# A nanobody against the helical face of an ABM domain

One phenylalanine near the end of the target, an ABM domain-containing protein, meets two aromatic side chains of the starting nanobody at once. It belongs to a helical surface with a nonpolar middle and a mostly acidic rim.

Target: MQSEQVYWVFTVTVDQMDKFTPLIPKLVAETEKEPGALQFEFNIADDQKTVDIFERYSDSKAALFHQAESFVPLSEEFFAVAKLTRWVIYGTPSDEFKKANADFHPIYMTRTDGFVR

Starting nanobody: QVQLVESGGGVVQTGDSLMLSCTVSGHTFSSYSAGWFRQTPRKQREFVAAITWDGVMAIYGNSVKGRFTVSRDNAKNMVYLRMNSLKPEDTAVYFCAVANASWYKLILPKYYDYWGQGTQVTVSS

Folding the sequences together gives this model.
Amino acid sequence: MQSEQVYWVFTVTVDQMDKFTPLIPKLVAETEKEPGALQFEFNIADDQKTVDIFERYSDSKAALFHQAESFVPLSEEFFAVAKLTRWVIYGTPSDEFKKANADFHPIYMTRTDGFVR
Amino acid sequence: QVQLVESGGGVVQTGDSLMLSCTVSGHTFSSYSAGWFRQTPRKQREFVAAITWDGVMAIYGNSVKGRFTVSRDNAKNMVYLRMNSLKPEDTAVYFCAVANASWYKLILPKYYDYWGQGTQVTVSS
């Protein structure tokens, strides 16, 4: 249900784009298999170093599943070439999700007004 | 300090199931994440599965996904590995270990603080 969705922008600075670029199709292919992954997009800025990853999951359980199943196997290679600079999380993350990810220091935001169709 | 003892290993046939158990001594088990690794004489230690301290996340190596399930019982200080659809390639010494590390580090042996002695699993064709 849309009211349970968790979605975010995960922003990294990439040191070695030639080593980062091959990870993109690998992560996309694995994430596309997840029934709870609704959006998963890599966006490279004009500076060719800043990357925003837009992600949307059906609920916190689906987000945690994505982290465990698709991200962990590539996480060491990912963080070897990319540095997290900002993680802004929207929607309704569970307390369990917040606890699991506290060490990344994400910014949680609550919608005050607006709509999603 | 913290001691880990694996049990449940043995000789089984291809296609069989087996459950390994790991008893963890110590009052602080509930604050540790737990993992299973395996080793054969010819290969480096391979990550099998891990479960976070609160049981929220379970992580699996590619070779065991869909066949193995890791679980924990914090009240009993136990970690389990249910192994289904066993193959000869699963033959190894299986080790349990515990870590005070974030979930994305649990695939790496270097982040584990305490290790068991291992239990042999042999899968016959």
């Amino acid at each position: 249900m849309q009211s349970e969705q968790v979605y975010w922008v995960f922003t990294v600075t990439v040191d070695q784009m030639d080593k980062f670029t091959p990870l993109i199709p690998k992560l996309v292919a694995e994430t596309e298999k997840e029934p709870g992954a609704l959006q998963f997009e890599f966006n490279i800025a004009d500076d060719q170093k800043t990357v925003d990853i837009f992600e949307r999951y059906s609920d916190s359980k689906a987000a945690l599943f994505h982290q465990a199943e698709s991200f962990v196997p590539l996480s060491e290679e990912f963080f070897a070439v990319a540095k997290l600079t900002r993680w802004v999380i929207y929607g309704t993350p569970s307390d369990e999700f917040k606890k699991a990810n506290a060490d990344f220091h994400p910014i949680y935001m609550t919608r005050t007004d607006g709509f999603v169709r | 300090q913290v001691q880990l003892v694996e049990s449940g290993g043995g000789v089984v046939q291809t296609g069989d199931s087996l459950m390994l158990s790991c008893t963890v001594s110590g009052h602080t088990f509930s604050s540790y994440s737990a993992g299973w690794f395996r080793q054969t004489p010819r290969k480096q230690r391979e990550f099998v599965a891990a479960i976070t301290w609160d049981g929220v996340m379970a992580i699996y190596g590619n070779s065991v996904k869909g066949r193995f399930t890791v679980s924990r019982d914090n009240a009993k200080n136990m970690v389990y590995l249910r192994m289904n659809s066993l193959k000869p390639e699963d033959t190894a010494v299986y080790f349990c270990a515990v870590a005070n590390a974030s979930w994305y580090k649990l695939i790496l042996p270097k982040y584990y603080d305490y290790w068991g002695q291992g239990t042999q699993v042999t899968v016959s064709s």

That residue is the target's Phe104, and its partners are the binder's Trp103 and Tyr104. Numbering is sequential along each chain, without an antibody scheme, and every change is in the binder. All structures and effects on binding here are a prediction model's guesses, presumably reasonable but never measured.

## The nonpolar middle and the edge at the target's Asp103

The first candidate is S102D, at a CDR3 serine that hydrogen-bonds to the target's Asp103. In the modelled complex, this is an affinity-reducing change. The new aspartate sits close to Asp103, so repulsion between like charges is the likely cause. The binder's Trp103 also stops packing against the target's Ala100.

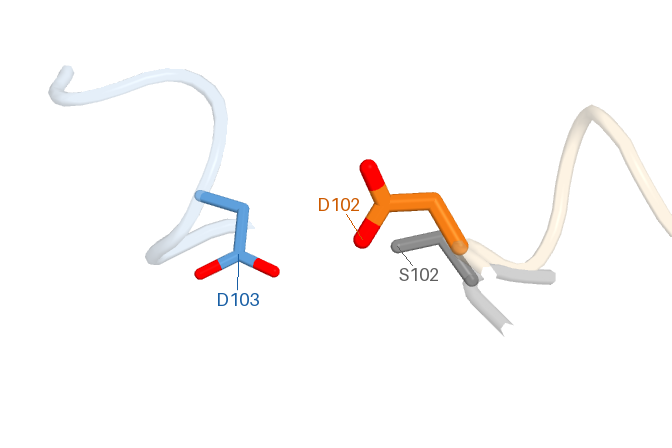
S102D beside the target's Asp103, with the old side chain gray, the new one orange and the target blue. Each close-up shows one of several predicted models, with close polar atoms joined by dashes; the text counts only contacts that most of the models share.

M57L/I107Y alters two loops. In CDR2, Met57 lies against the target's Leu64, Gln67 and Ala68, while in CDR3, Ile107 rests on the target's Val72. The predicted strength of binding shrinks sharply, and no reliable placement emerges. Leucine may lack methionine's reach, or tyrosine may be too bulky.

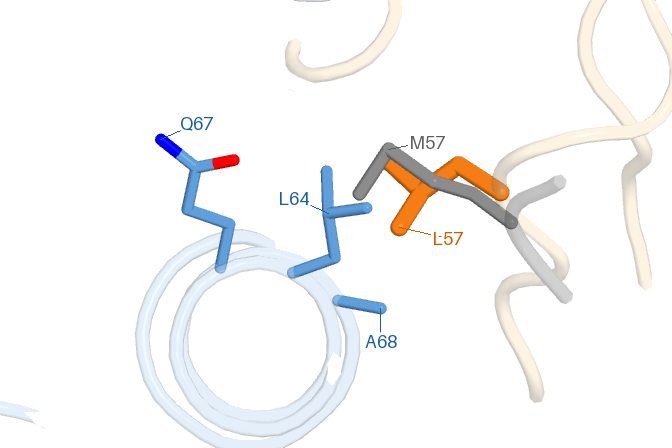
M57L among the target's Leu64, Gln67 and Ala68.

W53Y/S102R/L108M changes the binder residues that touch the target's Lys99, Asp103 and Glu76, respectively. Predicted binding resembles that of the running best, still the starting design. The new Tyr53 and Met108 keep their predecessors' partners, and Arg102 forms a salt bridge with the target's Asp103. Positive charge seems better tolerated here than negative, though the bridge brings no evident gain in this combination.

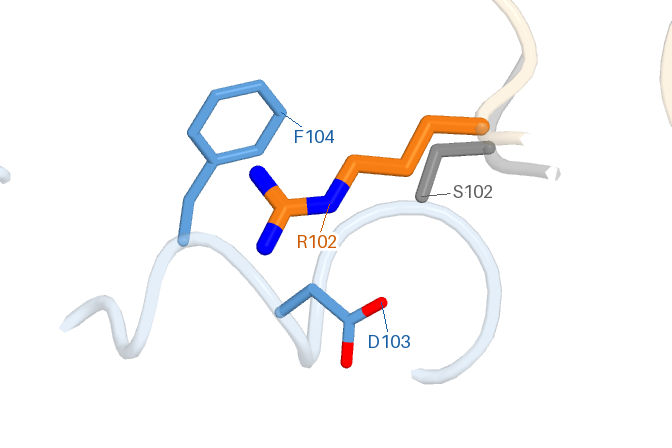
S102R with the target's Asp103 and Phe104.

I59D/I107K/L108K puts charges in place of CDR2's Ile59, which covers the target's Ala68 and Val72, and CDR3's Ile107 and Leu108, which touch its Val72 and Glu76. Once these changes are made, the modelled interaction is severely undermined, and the complex has no trustworthy geometry. Burying charges against alanine and valine probably strips them of water without offering a polar partner.

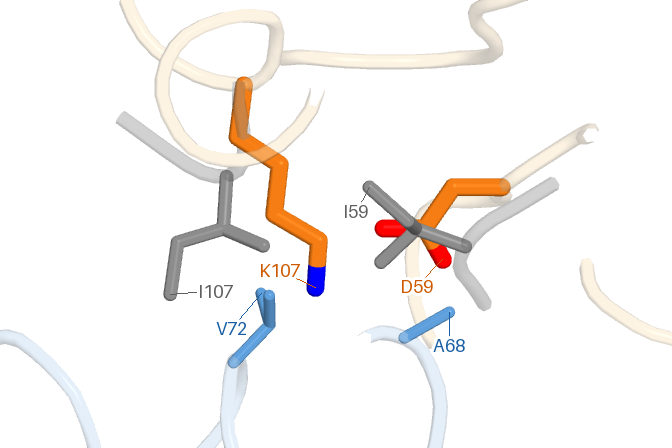
I59D and I107K near the target's Ala68 and Val72.

M57I/I107V keeps both side chains aliphatic, the first where methionine spans the target's Leu64, Gln67 and Ala68, the second where isoleucine meets its Val72. The pair is predicted to be strongly affinity-reducing, leaving the binder's position uncertain. Hydrophobicity alone is apparently insufficient, and length or branching probably matters at one or both positions.

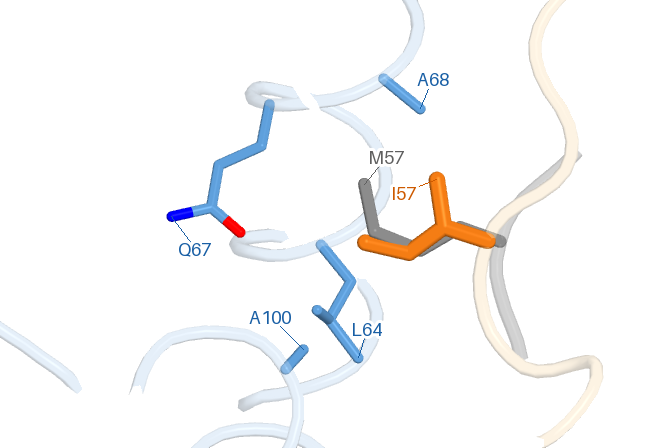
M57I with the target's Leu64, Gln67, Ala68 and Ala100.

S102R/W103K replaces the serine facing the target's Asp103 and the tryptophan next to it. The binder's Trp103 nestles among the target's Gln67, Phe71, Val72, Ala100 and Phe104, and hydrogen-bonds to the Ala100 backbone. Computed binding strength falls steeply, with no dependable pose. Since arginine is tolerated in an earlier combination, suspicion falls on lysine, a poor substitute for a broad ring in a largely nonpolar pocket.

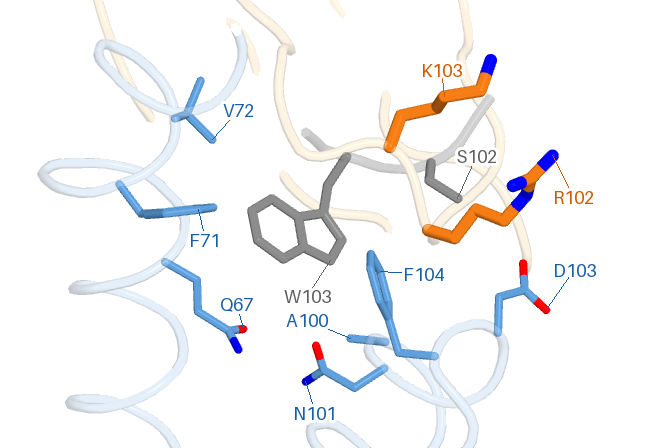
W103K and S102R amid the target's Phe71, Val72, Ala100, Asp103 and Phe104.

## The rim at the target's Glu76 and Glu96

L108V shortens the CDR3 leucine that leans on the target's Glu76. Predicted binding is much like that of the running best, so the starting design stays. Valine only grazes the glutamate, which suggests that nonpolar packing on this charged residue contributes little.

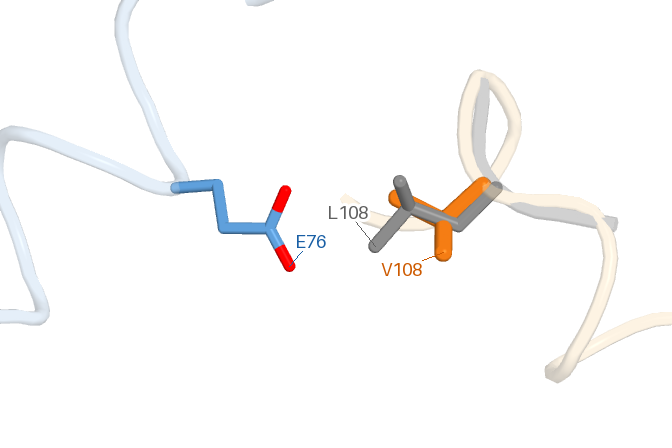
L108V beside the target's Glu76.

In S31T/V56I/L108N, CDR1's Ser31 has no steady partner, CDR2's Val56 touches the target's Glu96, and CDR3's Leu108 meets its Glu76. With these changes the predicted interaction is strengthened, and this candidate becomes the running best. The binder's Asn108 now hydrogen-bonds to Glu76, its Ile56 stays on Glu96, and its Thr31 makes no lasting contact. An amide plausibly suits a carboxylate better than leucine does, but the larger isoleucine may also help, and no change is tested alone.

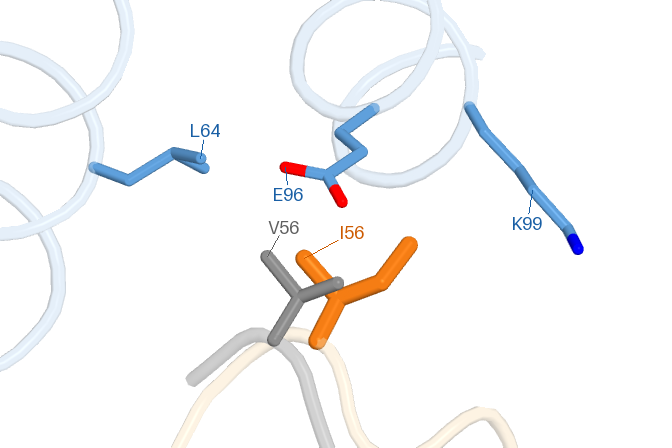
V56I with the target's Leu64, Glu96 and Lys99.

## The helix around the target's Pro73

On that new background comes M57I/Y104N. The binder's Met57 covers the target's Leu64, Gln67 and Ala68, and its Tyr104 lies against the target's Ser75, Phe79 and Phe104, with a backbone hydrogen bond to Ser75. The pair greatly reduces modelled affinity. Isoleucine touches the target's Leu64 and Ala100 instead, while asparagine keeps the backbone bond and Phe104 but gives up Phe79. The binder's Ile107 also loses a contact with the target's Pro73. Thinner packing in several places may be responsible.

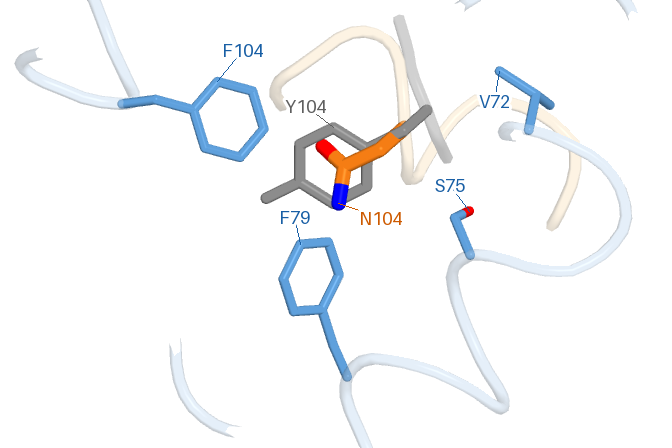
Y104N with the target's Val72, Ser75, Phe79 and Phe104.

S102A/I107Y/K110Y lies wholly in CDR3. In the running best, Ser102 only brushes the target's Asp103, Ile107 covers the target's Val72 and Pro73, and Lys110 forms a salt bridge with the target's Glu76. Expected binding strength shrinks drastically, and no convincing arrangement is found. Removing the charge pair may compound a poor fit at position 107.

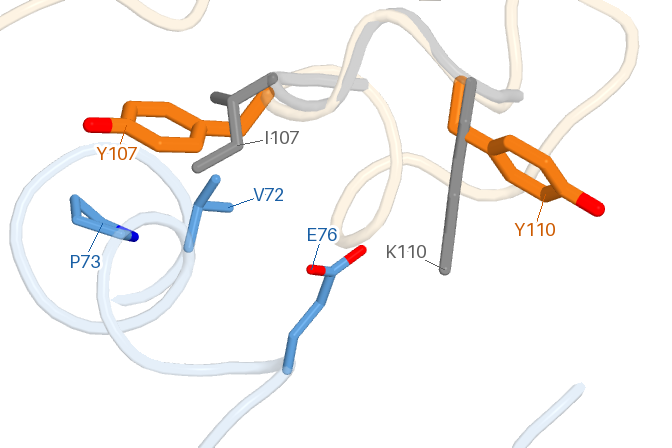
I107Y and K110Y near the target's Val72, Pro73 and Glu76.

I107Y alone isolates the position over the target's Val72 and Pro73. Its predicted binding trails that of the running best. Tyrosine keeps Val72 but loses Pro73, as though a rigid ring follows this surface less well than an aliphatic chain. The loss is smaller than in the preceding triple, so S102A, K110Y or both probably add to the damage there.

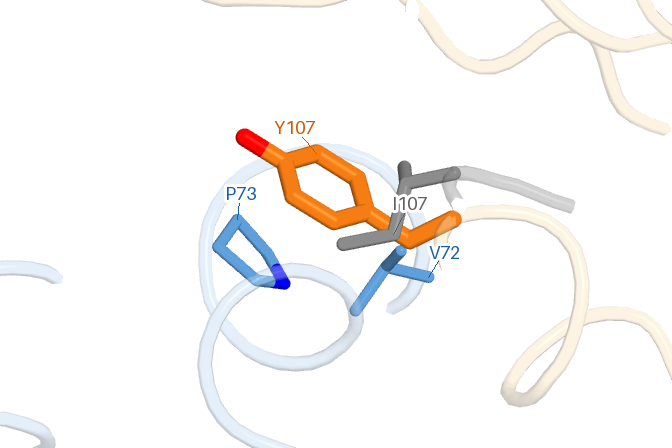
I107Y against the target's Val72 and Pro73.

## The tryptophan pocket and the target's Lys99

S102Y/W103Q/Y111S replaces the binder's pocket tryptophan along with Ser102 and Tyr111, which make only glancing contact with the target's Asp103 and Glu76. Once these are made, the computed interaction is badly undermined, and the binder cannot be placed with confidence. Glutamine can donate a hydrogen bond but lacks the indole's broad surface, which is the likeliest explanation.

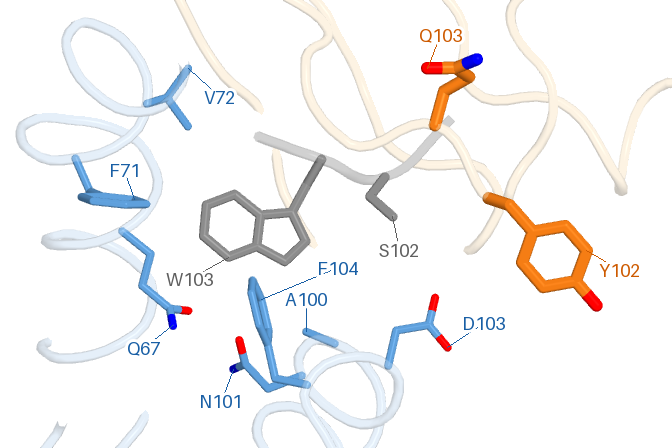
W103Q and S102Y laid onto the earlier design's pose, near the target's Phe71, Ala100, Asp103 and Phe104.

W53K/I59M/W103T changes the binder's Trp53 on the target's Lys99, its Ile59 on the target's Ala68 and Val72, and the pocket tryptophan. The combination is predicted to be heavily affinity-reducing and yields no credible pose. Threonine would leave much of the pocket empty, and the new lysine could repel Lys99, but these effects cannot be separated.

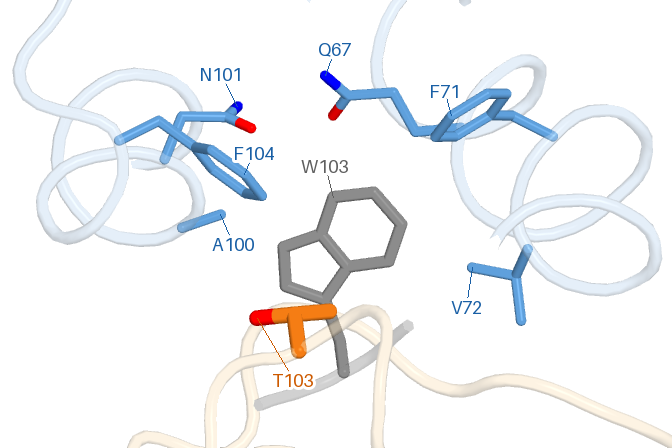
W103T among the target's Gln67, Phe71, Val72, Ala100 and Phe104.

W53N puts a small amide in place of the CDR2 ring resting on the target's Lys99. Predicted binding strength grows, and the change is carried into the running best. The binder's Asn53 has no persistent partner on the target, so the contacts do not explain the gain. They do suggest that a large residue can touch the target without being useful.

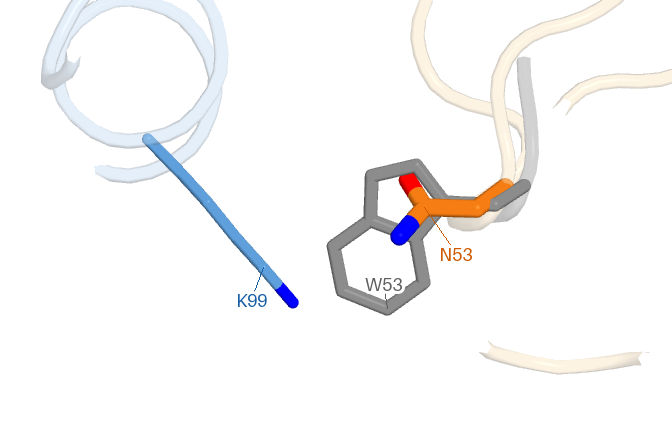
W53N near the target's Lys99.

## The loops across the target's Val72 and Phe104

S102Q/Y104N/I107V alters three CDR3 residues: the serine skimming the target's Asp103, the tyrosine on its Ser75, Phe79 and Phe104, and the isoleucine on its Val72 and Pro73. Modelled binding falls behind that of the running best. Glutamine packs against the target's Asp103 and Phe104, but asparagine loses Phe79 and valine no longer reaches Pro73. Either loss could outweigh the added contact.

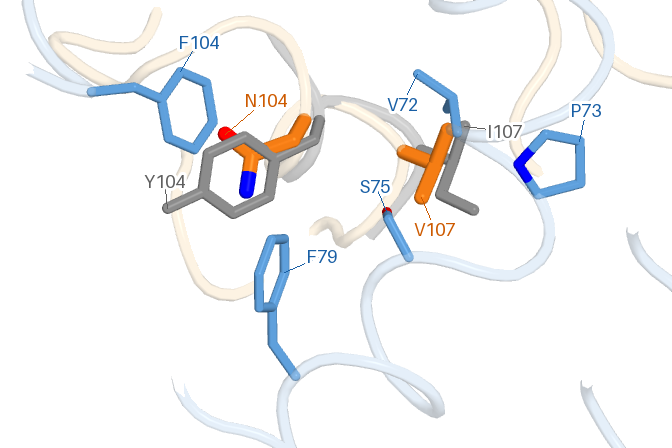
Y104N and I107V with the target's Val72, Pro73, Ser75, Phe79 and Phe104.

M57L/W103L substitutes leucine for both the methionine on the target's Leu64, Gln67 and Ala68 and the pocket tryptophan. The predicted interaction is greatly weakened, with no well-defined complex. A smaller hydrophobe may not fill the pocket, although M57L also appears in an earlier steep loss and could share the blame.

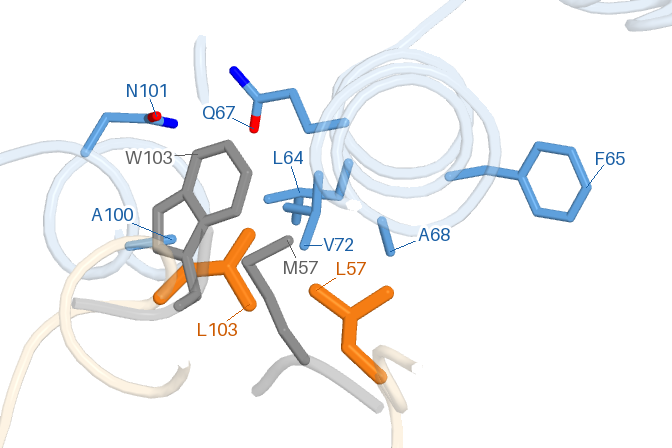
W103L and M57L near the target's Leu64, Gln67, Ala68, Val72 and Ala100.

Y104D/I107M replaces the tyrosine against the target's Ser75, Phe79 and Phe104 and the isoleucine over its Val72 and Pro73. In the modelled complex, the pair is affinity-enhancing, and it joins the running best. Aspartate keeps the backbone bond to Ser75 and the Phe104 contact, while methionine covers both Val72 and Pro73.

The Phe79 contact is lost, just as with asparagine, so it appears dispensable. The binder's Trp103 gains a hydrogen bond to the target's Asn101, but that bond also appears with M57I/Y104N, I107Y and S102Q/Y104N/I107V. Those three all lose Pro73, so keeping that contact may be what distinguishes this candidate, though neither change can be credited alone.

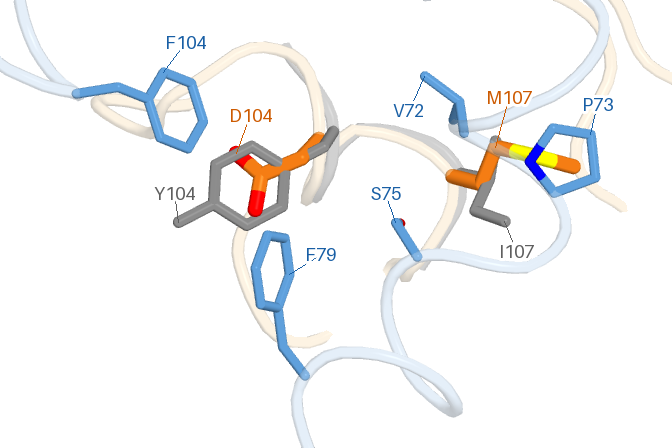
Y104D and I107M with the target's Val72, Pro73, Ser75, Phe79 and Phe104.

## The interface as a whole

The best design overall carries S31T/W53N/V56I/Y104D/I107M/N108 in place of the starting residues, the last arising from L108N. It is predicted to bind far better than the starting nanobody, and its interface is modelled with confidence.

Final nanobody: QVQLVESGGGVVQTGDSLMLSCTVSGHTFSTYSAGWFRQTPRKQREFVAAITNDGIMAIYGNSVKGRFTVSRDNAKNMVYLRMNSLKPEDTAVYFCAVANASWDKLMNPKYYDYWGQGTQVTVSS

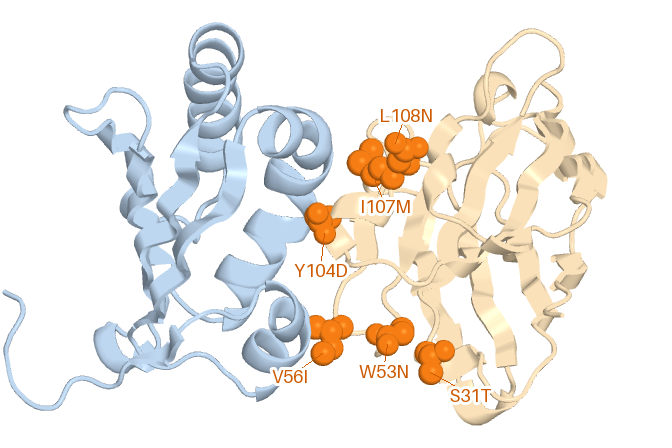
The whole final complex, with the target pale blue, the binder pale orange and the side chains that differ from the start as orange spheres.

The predictions favor a closely fitted nonpolar core. The binder's Trp103 sits among the target's Gln67, Phe71, Val72 and Phe104 and bonds to its Ala100 backbone, while the binder's Met57 and Ile59 cover the target helix from Leu64 to Val72. Every candidate that replaces one of these three fares far worse, though always with other changes present. Binder position 107 seems to need a nonaromatic hydrophobe, isoleucine or methionine, long enough to reach the target's Val72 and Pro73.

At the rim, the predictions favor a design with polar partners, the binder's Asn108 for the target's Glu76 and its unchanged framework Lys65 for the target's Glu69. The binder's Ile56 lies on the target's Leu64, Glu96 and Lys99, and asparagine is preferred to tryptophan at position 53. Binder position 104 bonds to the target's Ser75 through its backbone and needs no ring, at least alongside Met107. The things to avoid are an acid facing the target's Asp103, charges over its Ala68 and Val72, tyrosine at binder position 107, and smaller side chains in the tryptophan pocket.